Student: The target is NTP pyrophosphohydrolase MazG-like domain-containing protein: MKLSELQSHIKEFDYAPEQSEHYFFKLIEEVGELSESIRKGKSGQPTLDELKGSVAEELYDVLYYVCALANIHGVNLEKTHELKEVLNKVKYNR

The starting antibody Fv, numbered sequentially along each chain, is: VH: QVQLQESGPGLVKPSQTLSLTCSFSGFDGSISYLSAGWIRQPSGKGLEWLAHINSKDRISYNPSLKSRLTISKDTSKNQVSLKITSVTAADTAVYFCARLRYRDNGFESWGQGTLVTVSS VL: DIQMTQSTSSLSASVGDRVTITCRASQSINGFLNWYQQKPGKAVKLLIYWASRLQSGVPSRFSGSGSGTDYTLTISSLQQEDFATYFCQQDFGHLMTFGQGTKLEIK

Backbone model:
Amino acid sequence: MKLSELQSHIKEFDYAPEQSEHYFFKLIEEVGELSESIRKGKSGQPTLDELKGSVAEELYDVLYYVCALANIHGVNLEKTHELKEVLNKVKYNR
Amino acid sequence: QVQLQESGPGLVKPSQTLSLTCSFSGFDGSISYLSAGWIRQPSGKGLEWLAHINSKDRISYNPSLKSRLTISKDTSKNQVSLKITSVTAADTAVYFCARLRYRDNGFESWGQGTLVTVSS
Amino acid sequence: DIQMTQSTSSLSASVGDRVTITCRASQSINGFLNWYQQKPGKAVKLLIYWASRLQSGVPSRFSGSGSGTDYTLTISSLQQEDFATYFCQQDFGHLMTFGQGTKLEIK
Repeated sequence: MKLSELQSHIKEFDYAPEQSEHYFFKLIEEVGELSESIRKGKSGQPTLDELKGSVAEELYDVLYYVCALANIHGVNLEKTHELKEVLNKVKYNR
Repeated sequence: QVQLQESGPGLVKPSQTLSLTCSFSGFDGSISYLSAGWIRQPSGKGLEWLAHINSKDRISYNPSLKSRLTISKDTSKNQVSLKITSVTAADTAVYFCARLRYRDNGFESWGQGTLVTVSS
Repeated sequence: DIQMTQSTSSLSASVGDRVTITCRASQSINGFLNWYQQKPGKAVKLLIYWASRLQSGVPSRFSGSGSGTDYTLTISSLQQEDFATYFCQQDFGHLMTFGQGTKLEIK
């Protein structure tokens, strides 16, 4: 699944641009959950039974709200990546 | 359809512990990822949130009652339980369990409630 | 603690009327507000979440609005079955609080 397809999927179910602060507060909460899952050492690719509280789950929940926030601000993250790559390549390495 | 049913003692004596159970049915699987809570309503009065446990097992308690409350989730029995210690007549109410919406915004499904009376 | 105040405890209206029920938070709750309907002998029903989002299966005559501290539930054309008590509830933080309820009586 492309990142733009994930954004579109999320927008289909969760799009409330009038509630922009809601998405930010939820994002911050998920970053907190991610911090705890890292501290508890629940890394790796989990099975369904292992998903709860895992780093994998919390990383996805952070990405979910990054995508939701991008949707309400009219941002395409794949396009933004392309633009950043242009700037980063100028910094190049020899 | 997920269904919720409260179970409680009906009558409890003052100073005892009130134990309530919410049973989840009507689906295949575990309540491990469900968020649920307890709300009560004294006769002729409004709704009072007591506690909830979210899909990541984070627990929140009503601060005015926190020292007396314990909420727990038993995934093997698909039950969420609430205990209230040291009950008084003020704890007489209808007790509801309810499940939270996806990502914990609103109590979307409620049980029918169970009356608990605290009397000598 | 975030206190929720429904200043009107009882409201009378006729079938067909437009009815507005208000709810005020003691601090900004940024749209983290839900509305519920309670009828005697029936399970409590979620009507509105996120201040303005209609729950599945709820008639379109119900709508919610508001921001910051001030929120409203509107019934655009009151029906006989809308006789009930209506509660607002905030879930901005981990601590949830309900308003006192507004009983809607149909004349």

Tutor: Every structure and effect on binding here is a computational prediction, not a measurement.

Student: Suppose I introduce VH Y33→W and VH L100→D. What happens to binding?

Tutor: Predicted binding increases, so this candidate becomes the template, the design we build on. In CDR-H1, tyrosine packs against target K52 and hydrogen-bonds to its backbone. Tryptophan gives up that bond but spreads across target L51, K52 and E57. The broader ring may help, though the CDR-H3 mutation could contribute even without a steady contact.

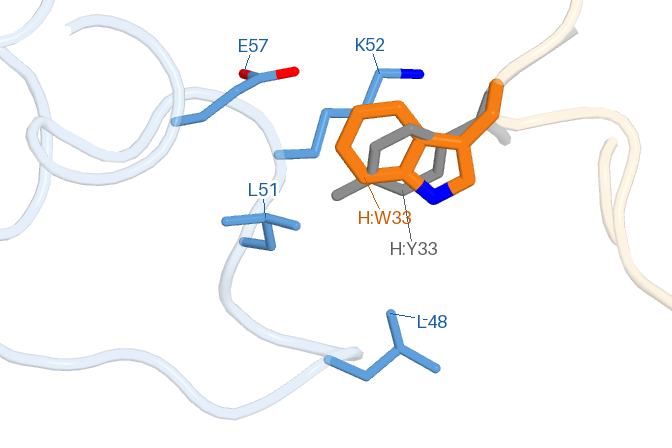
VH Y33→W beside target L51, K52 and E57, with the old side chain gray, the new orange and target residues blue. Dashes in these pictures mark polar contacts in a single prediction; the text goes by what most predictions agree on, which may be fewer bonds.

Student: Is VH D28→S with VL N30→H worth pursuing?

Tutor: Yes, it is predicted to bind better, and both mutations join the template. In CDR-L1, asparagine rests against target F25; histidine keeps that contact and adds packing and a hydrogen bond with target E21. That plausibly explains the gain, although VH 28, which makes no lasting contact, also sheds a negative charge against an acidic target.

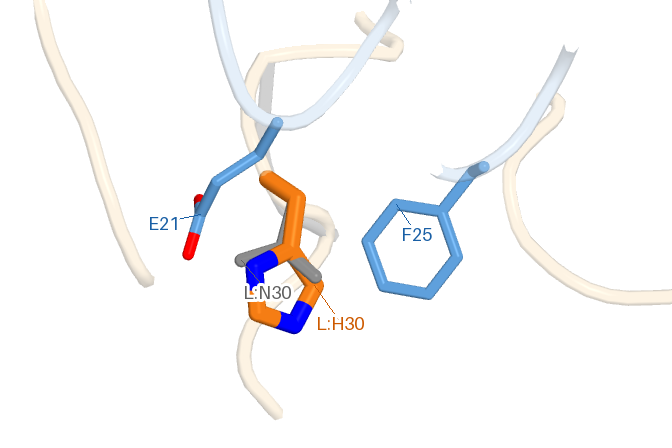
VL N30→H beside target E21 and F25.

Student: Is VL H30→I with VL F92→Y worse at binding than the template?

Tutor: Yes, it is predicted to be worse, so the template stands. Isoleucine still meets target F25 but cannot hydrogen-bond to E21. In CDR-L3, tyrosine only grazes target F25, where phenylalanine packs against it. Either loss could matter.

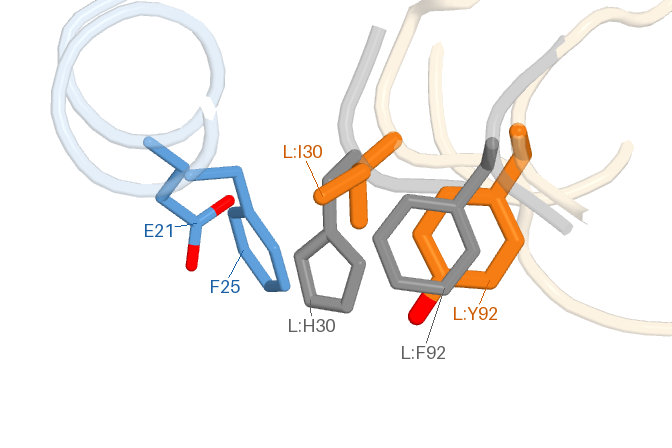
VL H30→I and VL F92→Y beside target E21 and F25.

Student: What happens if I introduce VH K56→R and VL H30→K?

Tutor: Predicted binding drops sharply, and neither is kept. In CDR-H2, arginine retains lysine's salt bridges to target E30, E58 and D61 and adds E33, so those contacts don't explain the drop. VL K30 trades target E21 for a backbone hydrogen bond with H22. Elsewhere, VL S52 gains a hydrogen bond to target Q19, but VH S32 loses one to target K52, and VH N105 and VL W50 lose theirs to target H22, suggesting a shifted fit.

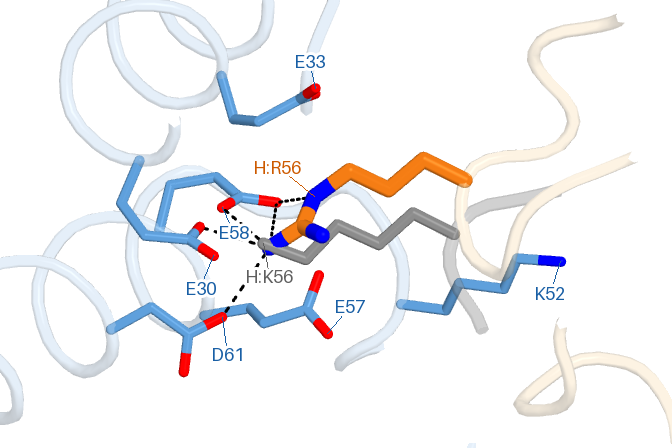
VH K56→R among target E30, E33, E58 and D61.

Student: Is the candidate with VH N105→F and VL F92→M worth pursuing?

Tutor: No, it is expected to bind far worse. Phenylalanine in CDR-H3 cannot replace asparagine's hydrogen bond to target H22, and methionine loses touch with target F25. Hydrogen bonds from the VH R103 backbone to target K26 and from VL W50 to target H22 also vanish, so the disturbance seems to spread.

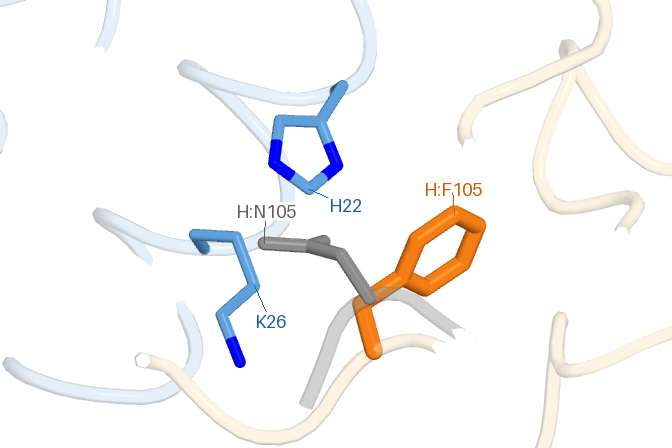
VH N105→F beside target H22 and K26.

Student: Does VH R103→Y with VL S52→N bind worse than the template?

Tutor: Yes, far worse in the prediction. The CDR-H3 arginine forms a salt bridge with target D61 and lies against Y64 and Y65. Tyrosine keeps the packing but offers D61 a neutral hydrogen bond, and the backbone bond to target K26 goes. In CDR-L2, asparagine bonds to target E18 just as serine does, making arginine's loss the likelier cause.

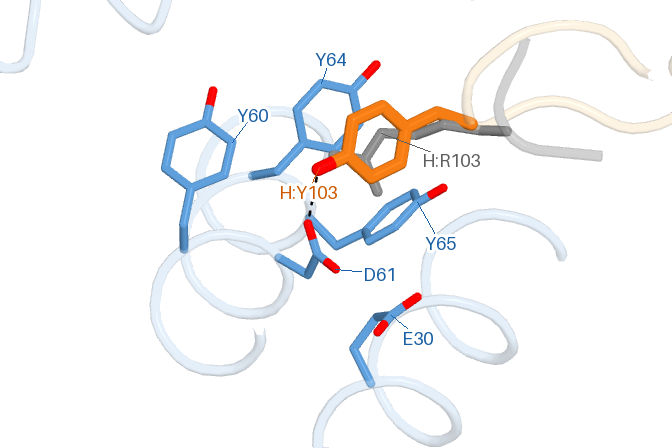
VH R103→Y beside target D61, Y64 and Y65.

Student: Suppose I combine VH R103→F, VL F32→E and VL F92→N. What happens?

Tutor: Computed binding falls steeply, so the template stays. Of arginine's partners, phenylalanine keeps only target Y64. In CDR-L1, glutamate merely brushes target Q19 and H22, replacing a ring that packs against H22 and F25. VL N92 also lets go of target F25, and further contacts with target H22 and Y23 disappear. No single mutation can take the blame.

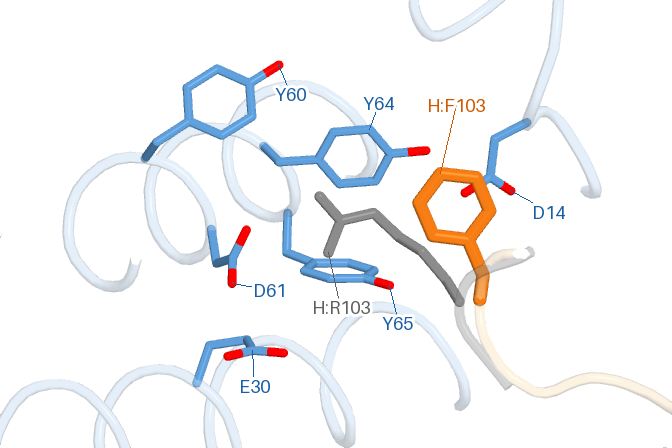
VH R103→F beside target D61, Y64 and Y65.

Student: Is VH Y102→P with VL R53→L and VL F92→V worth pursuing?

Tutor: Not for binding; the prediction is about unchanged, and we keep the template. Proline removes a glancing CDR-H3 contact with target Y64. In CDR-L2, leucine loses arginine's hydrogen bond to the target Y15 backbone but packs against Q19 as well as A16. Valine leaves target F25, so the VL F92 ring may be dispensable, unless the other changes compensate.

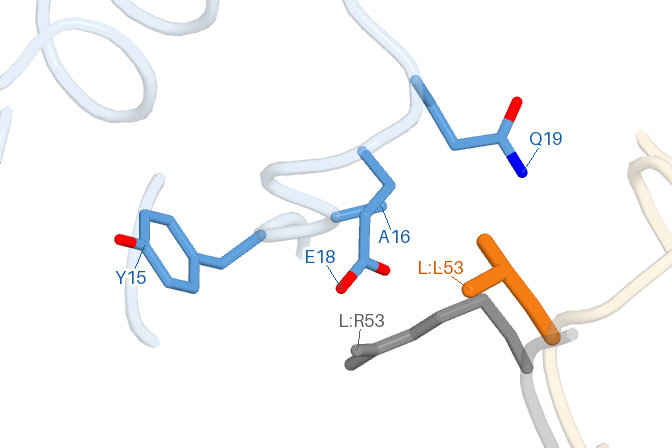
VL R53→L beside target Y15, A16, E18 and Q19.

Student: Is the candidate with VH W33→Y, VH L34→I and VH N105→T worse?

Tutor: No, predicted binding is comparable, and the template holds. Tyrosine loses target L51 but hydrogen-bonds to E57 and the K52 backbone, so either ring seems workable here. VH 34 has no steady contact either way. Threonine drops the bond to target H22, but VH D104 picks one up, perhaps compensating.

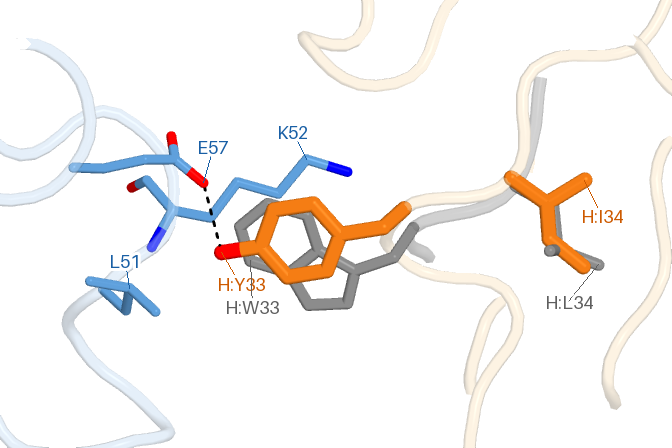
VH W33→Y and VH L34→I with target L51, K52 and E57.

Student: What happens with VH D57→Y and VH R103→K?

Tutor: Predicted binding decreases greatly, so both are set aside. In the template, VH D57 in CDR-H2 pairs with target K52, and VH R103 with target D61. Tyrosine removes one charge, while lysine keeps the other but lacks arginine's flat guanidinium group. The candidate cannot be placed reliably on the target, so its contacts are unknown.

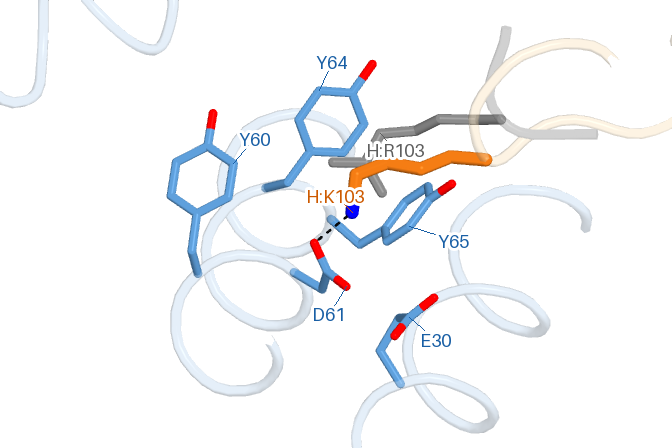
VH R103→K with target D61, Y64 and Y65.

Student: Is VH G106→A with VL G31→S and VL L95→I worth pursuing?

Tutor: Yes, modelled binding improves, and all three enter the template. The contacts don't explain why. VH 106 in CDR-H3 and VL 95 in CDR-L3 have no stable target partners, VL 31 in CDR-L1 only skims target Q19 before and after, and VH N105 loses its bond to target H22. Replacing glycines might stiffen the loops, but that is conjecture.

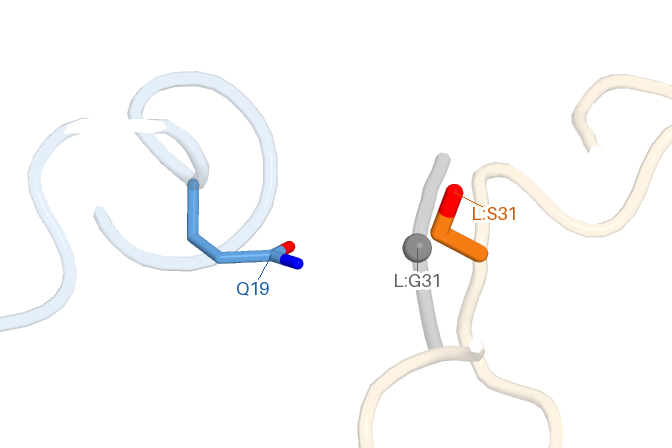
VL G31→S near target Q19.

Student: Is VH R103→M with VL R53→I worse than this template?

Tutor: Yes, it is predicted to bind much worse. Methionine preserves packing against target Y64 and Y65, and isoleucine against target A16. However, the salt bridges to target D61 and E18 go, as does the bond to the Y15 backbone. Hydrophobic contact alone seems a poor substitute.

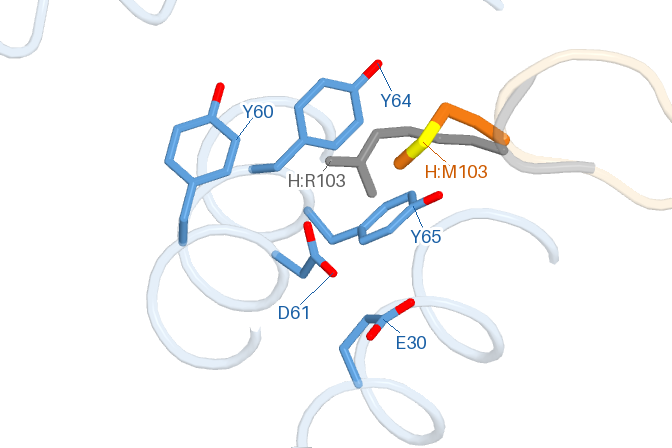
VH R103→M beside target D61, Y64 and Y65.

Student: Suppose I introduce VH L34→I and VL S52→T. What happens?

Tutor: Predicted binding stays put, as does the template. VH 34 still has no steady contact. Threonine hydrogen-bonds to target Q19, where serine only brushes E18 and Q19, without evident benefit.

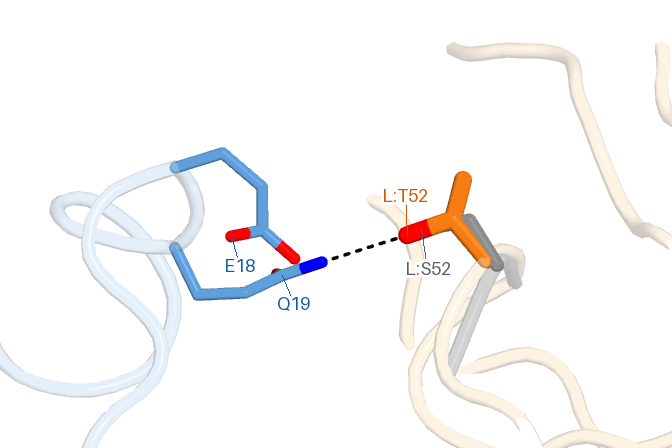
VL S52→T beside target E18 and Q19.

Student: Is VH W33→Q with VH K56→N and VL H30→D worth pursuing?

Tutor: No, expected binding is far weaker. No dependable arrangement emerges, so we can only reason from the template. The mutations remove the ring against target L51, K52 and E57, remove the charge pairing with target E30, E58 and D61, and may put an acid beside target E21.

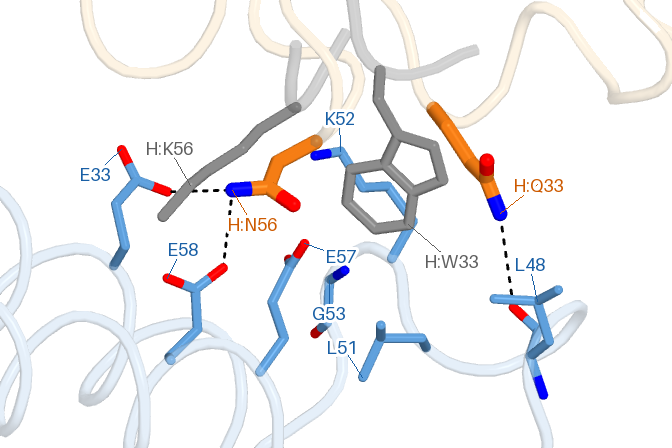
VH K56→N and VH W33→Q with target E33, L51, K52, E57 and E58.

Student: Does VH I59→K with VL H94→N bind worse than the template?

Tutor: No, they are predicted to be comparable, and neither mutation is kept. These CDR-H2 and CDR-L3 positions make no persistent target contact before or after, which fits that result.

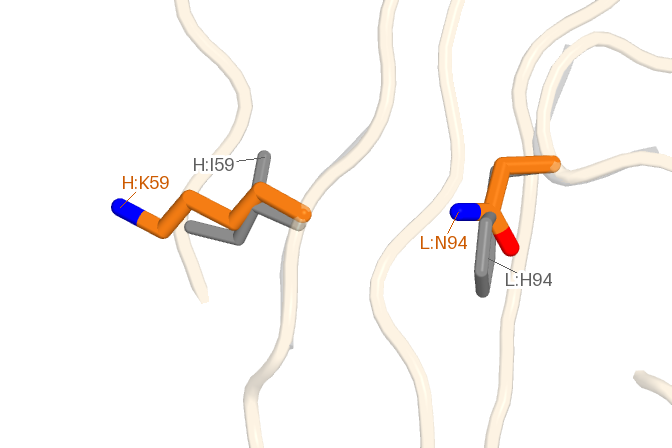
VH I59→K and VL H94→N, with no target residue close enough to draw.

Student: What happens with VL W50→Y and VL S52→R?

Tutor: Computed binding decreases, so the template stays. In CDR-L2, tryptophan covers target A16, Q19, H22 and Y23, with hydrogen bonds to Q19 and H22. The smaller tyrosine keeps only the packing against Q19 and H22, and arginine loses serine's faint contacts. The reduced coverage probably matters most.

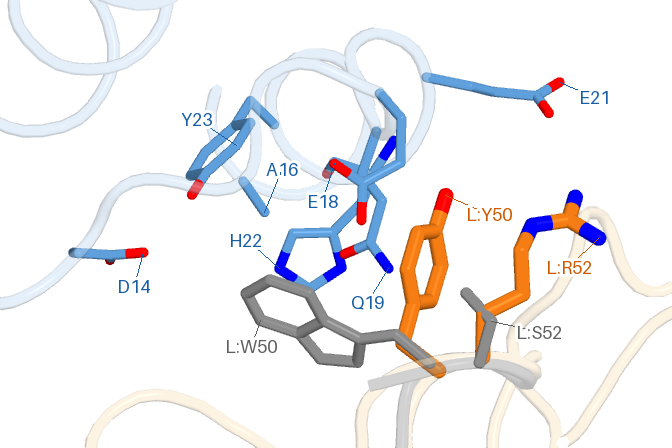
VL W50→Y and VL S52→R near target A16, E18, Q19, H22 and Y23.

Student: Which design is best overall?

Tutor: The template carrying VH D28→S, Y33→W, L100→D and G106→A, with VL N30→H, G31→S and L95→I. It is predicted to bind far better than the start, with a confidently modelled interface: VH: QVQLQESGPGLVKPSQTLSLTCSFSGFSGSISWLSAGWIRQPSGKGLEWLAHINSKDRISYNPSLKSRLTISKDTSKNQVSLKITSVTAADTAVYFCARDRYRDNAFESWGQGTLVTVSS VL: DIQMTQSTSSLSASVGDRVTITCRASQSIHSFLNWYQQKPGKAVKLLIYWASRLQSGVPSRFSGSGSGTDYTLTISSLQQEDFATYFCQQDFGHIMTFGQGTKLEIK

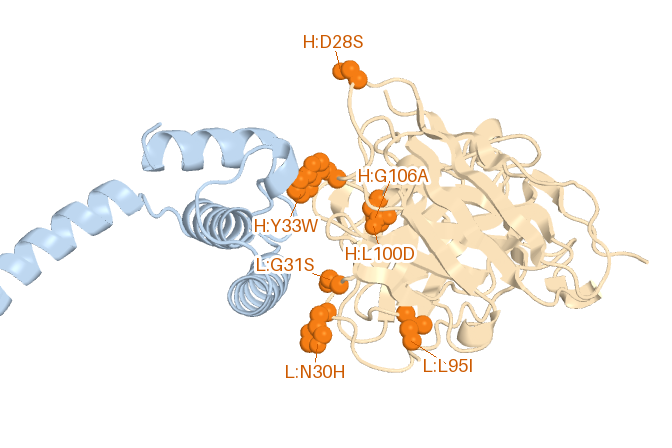
The final complex, with the target pale blue, the binder pale orange and mutated side chains as orange spheres.

Student: What does this target want from a binder?

Tutor: The predictions favor positive side chains against its acidic helices: VH K56 at target E30, E58 and D61, VH R58 at target E33 and E36, and VH R103 at target D61, also lying against Y64 and Y65. Around target K52, they favor acidic VH D57 and an aromatic at VH 33.

Across target A16 to F25, they favor the rings of VL W50 and VL F32, plus VL H30, which both packs and hydrogen-bonds to target E21. VL R53, VL F92 and VH N105 appear more negotiable.

Because the mutations come in groups, individual roles remain inferences. Still, the predictions argue against replacing VH R103, shrinking VL W50, or assuming that lysine and arginine are interchangeable.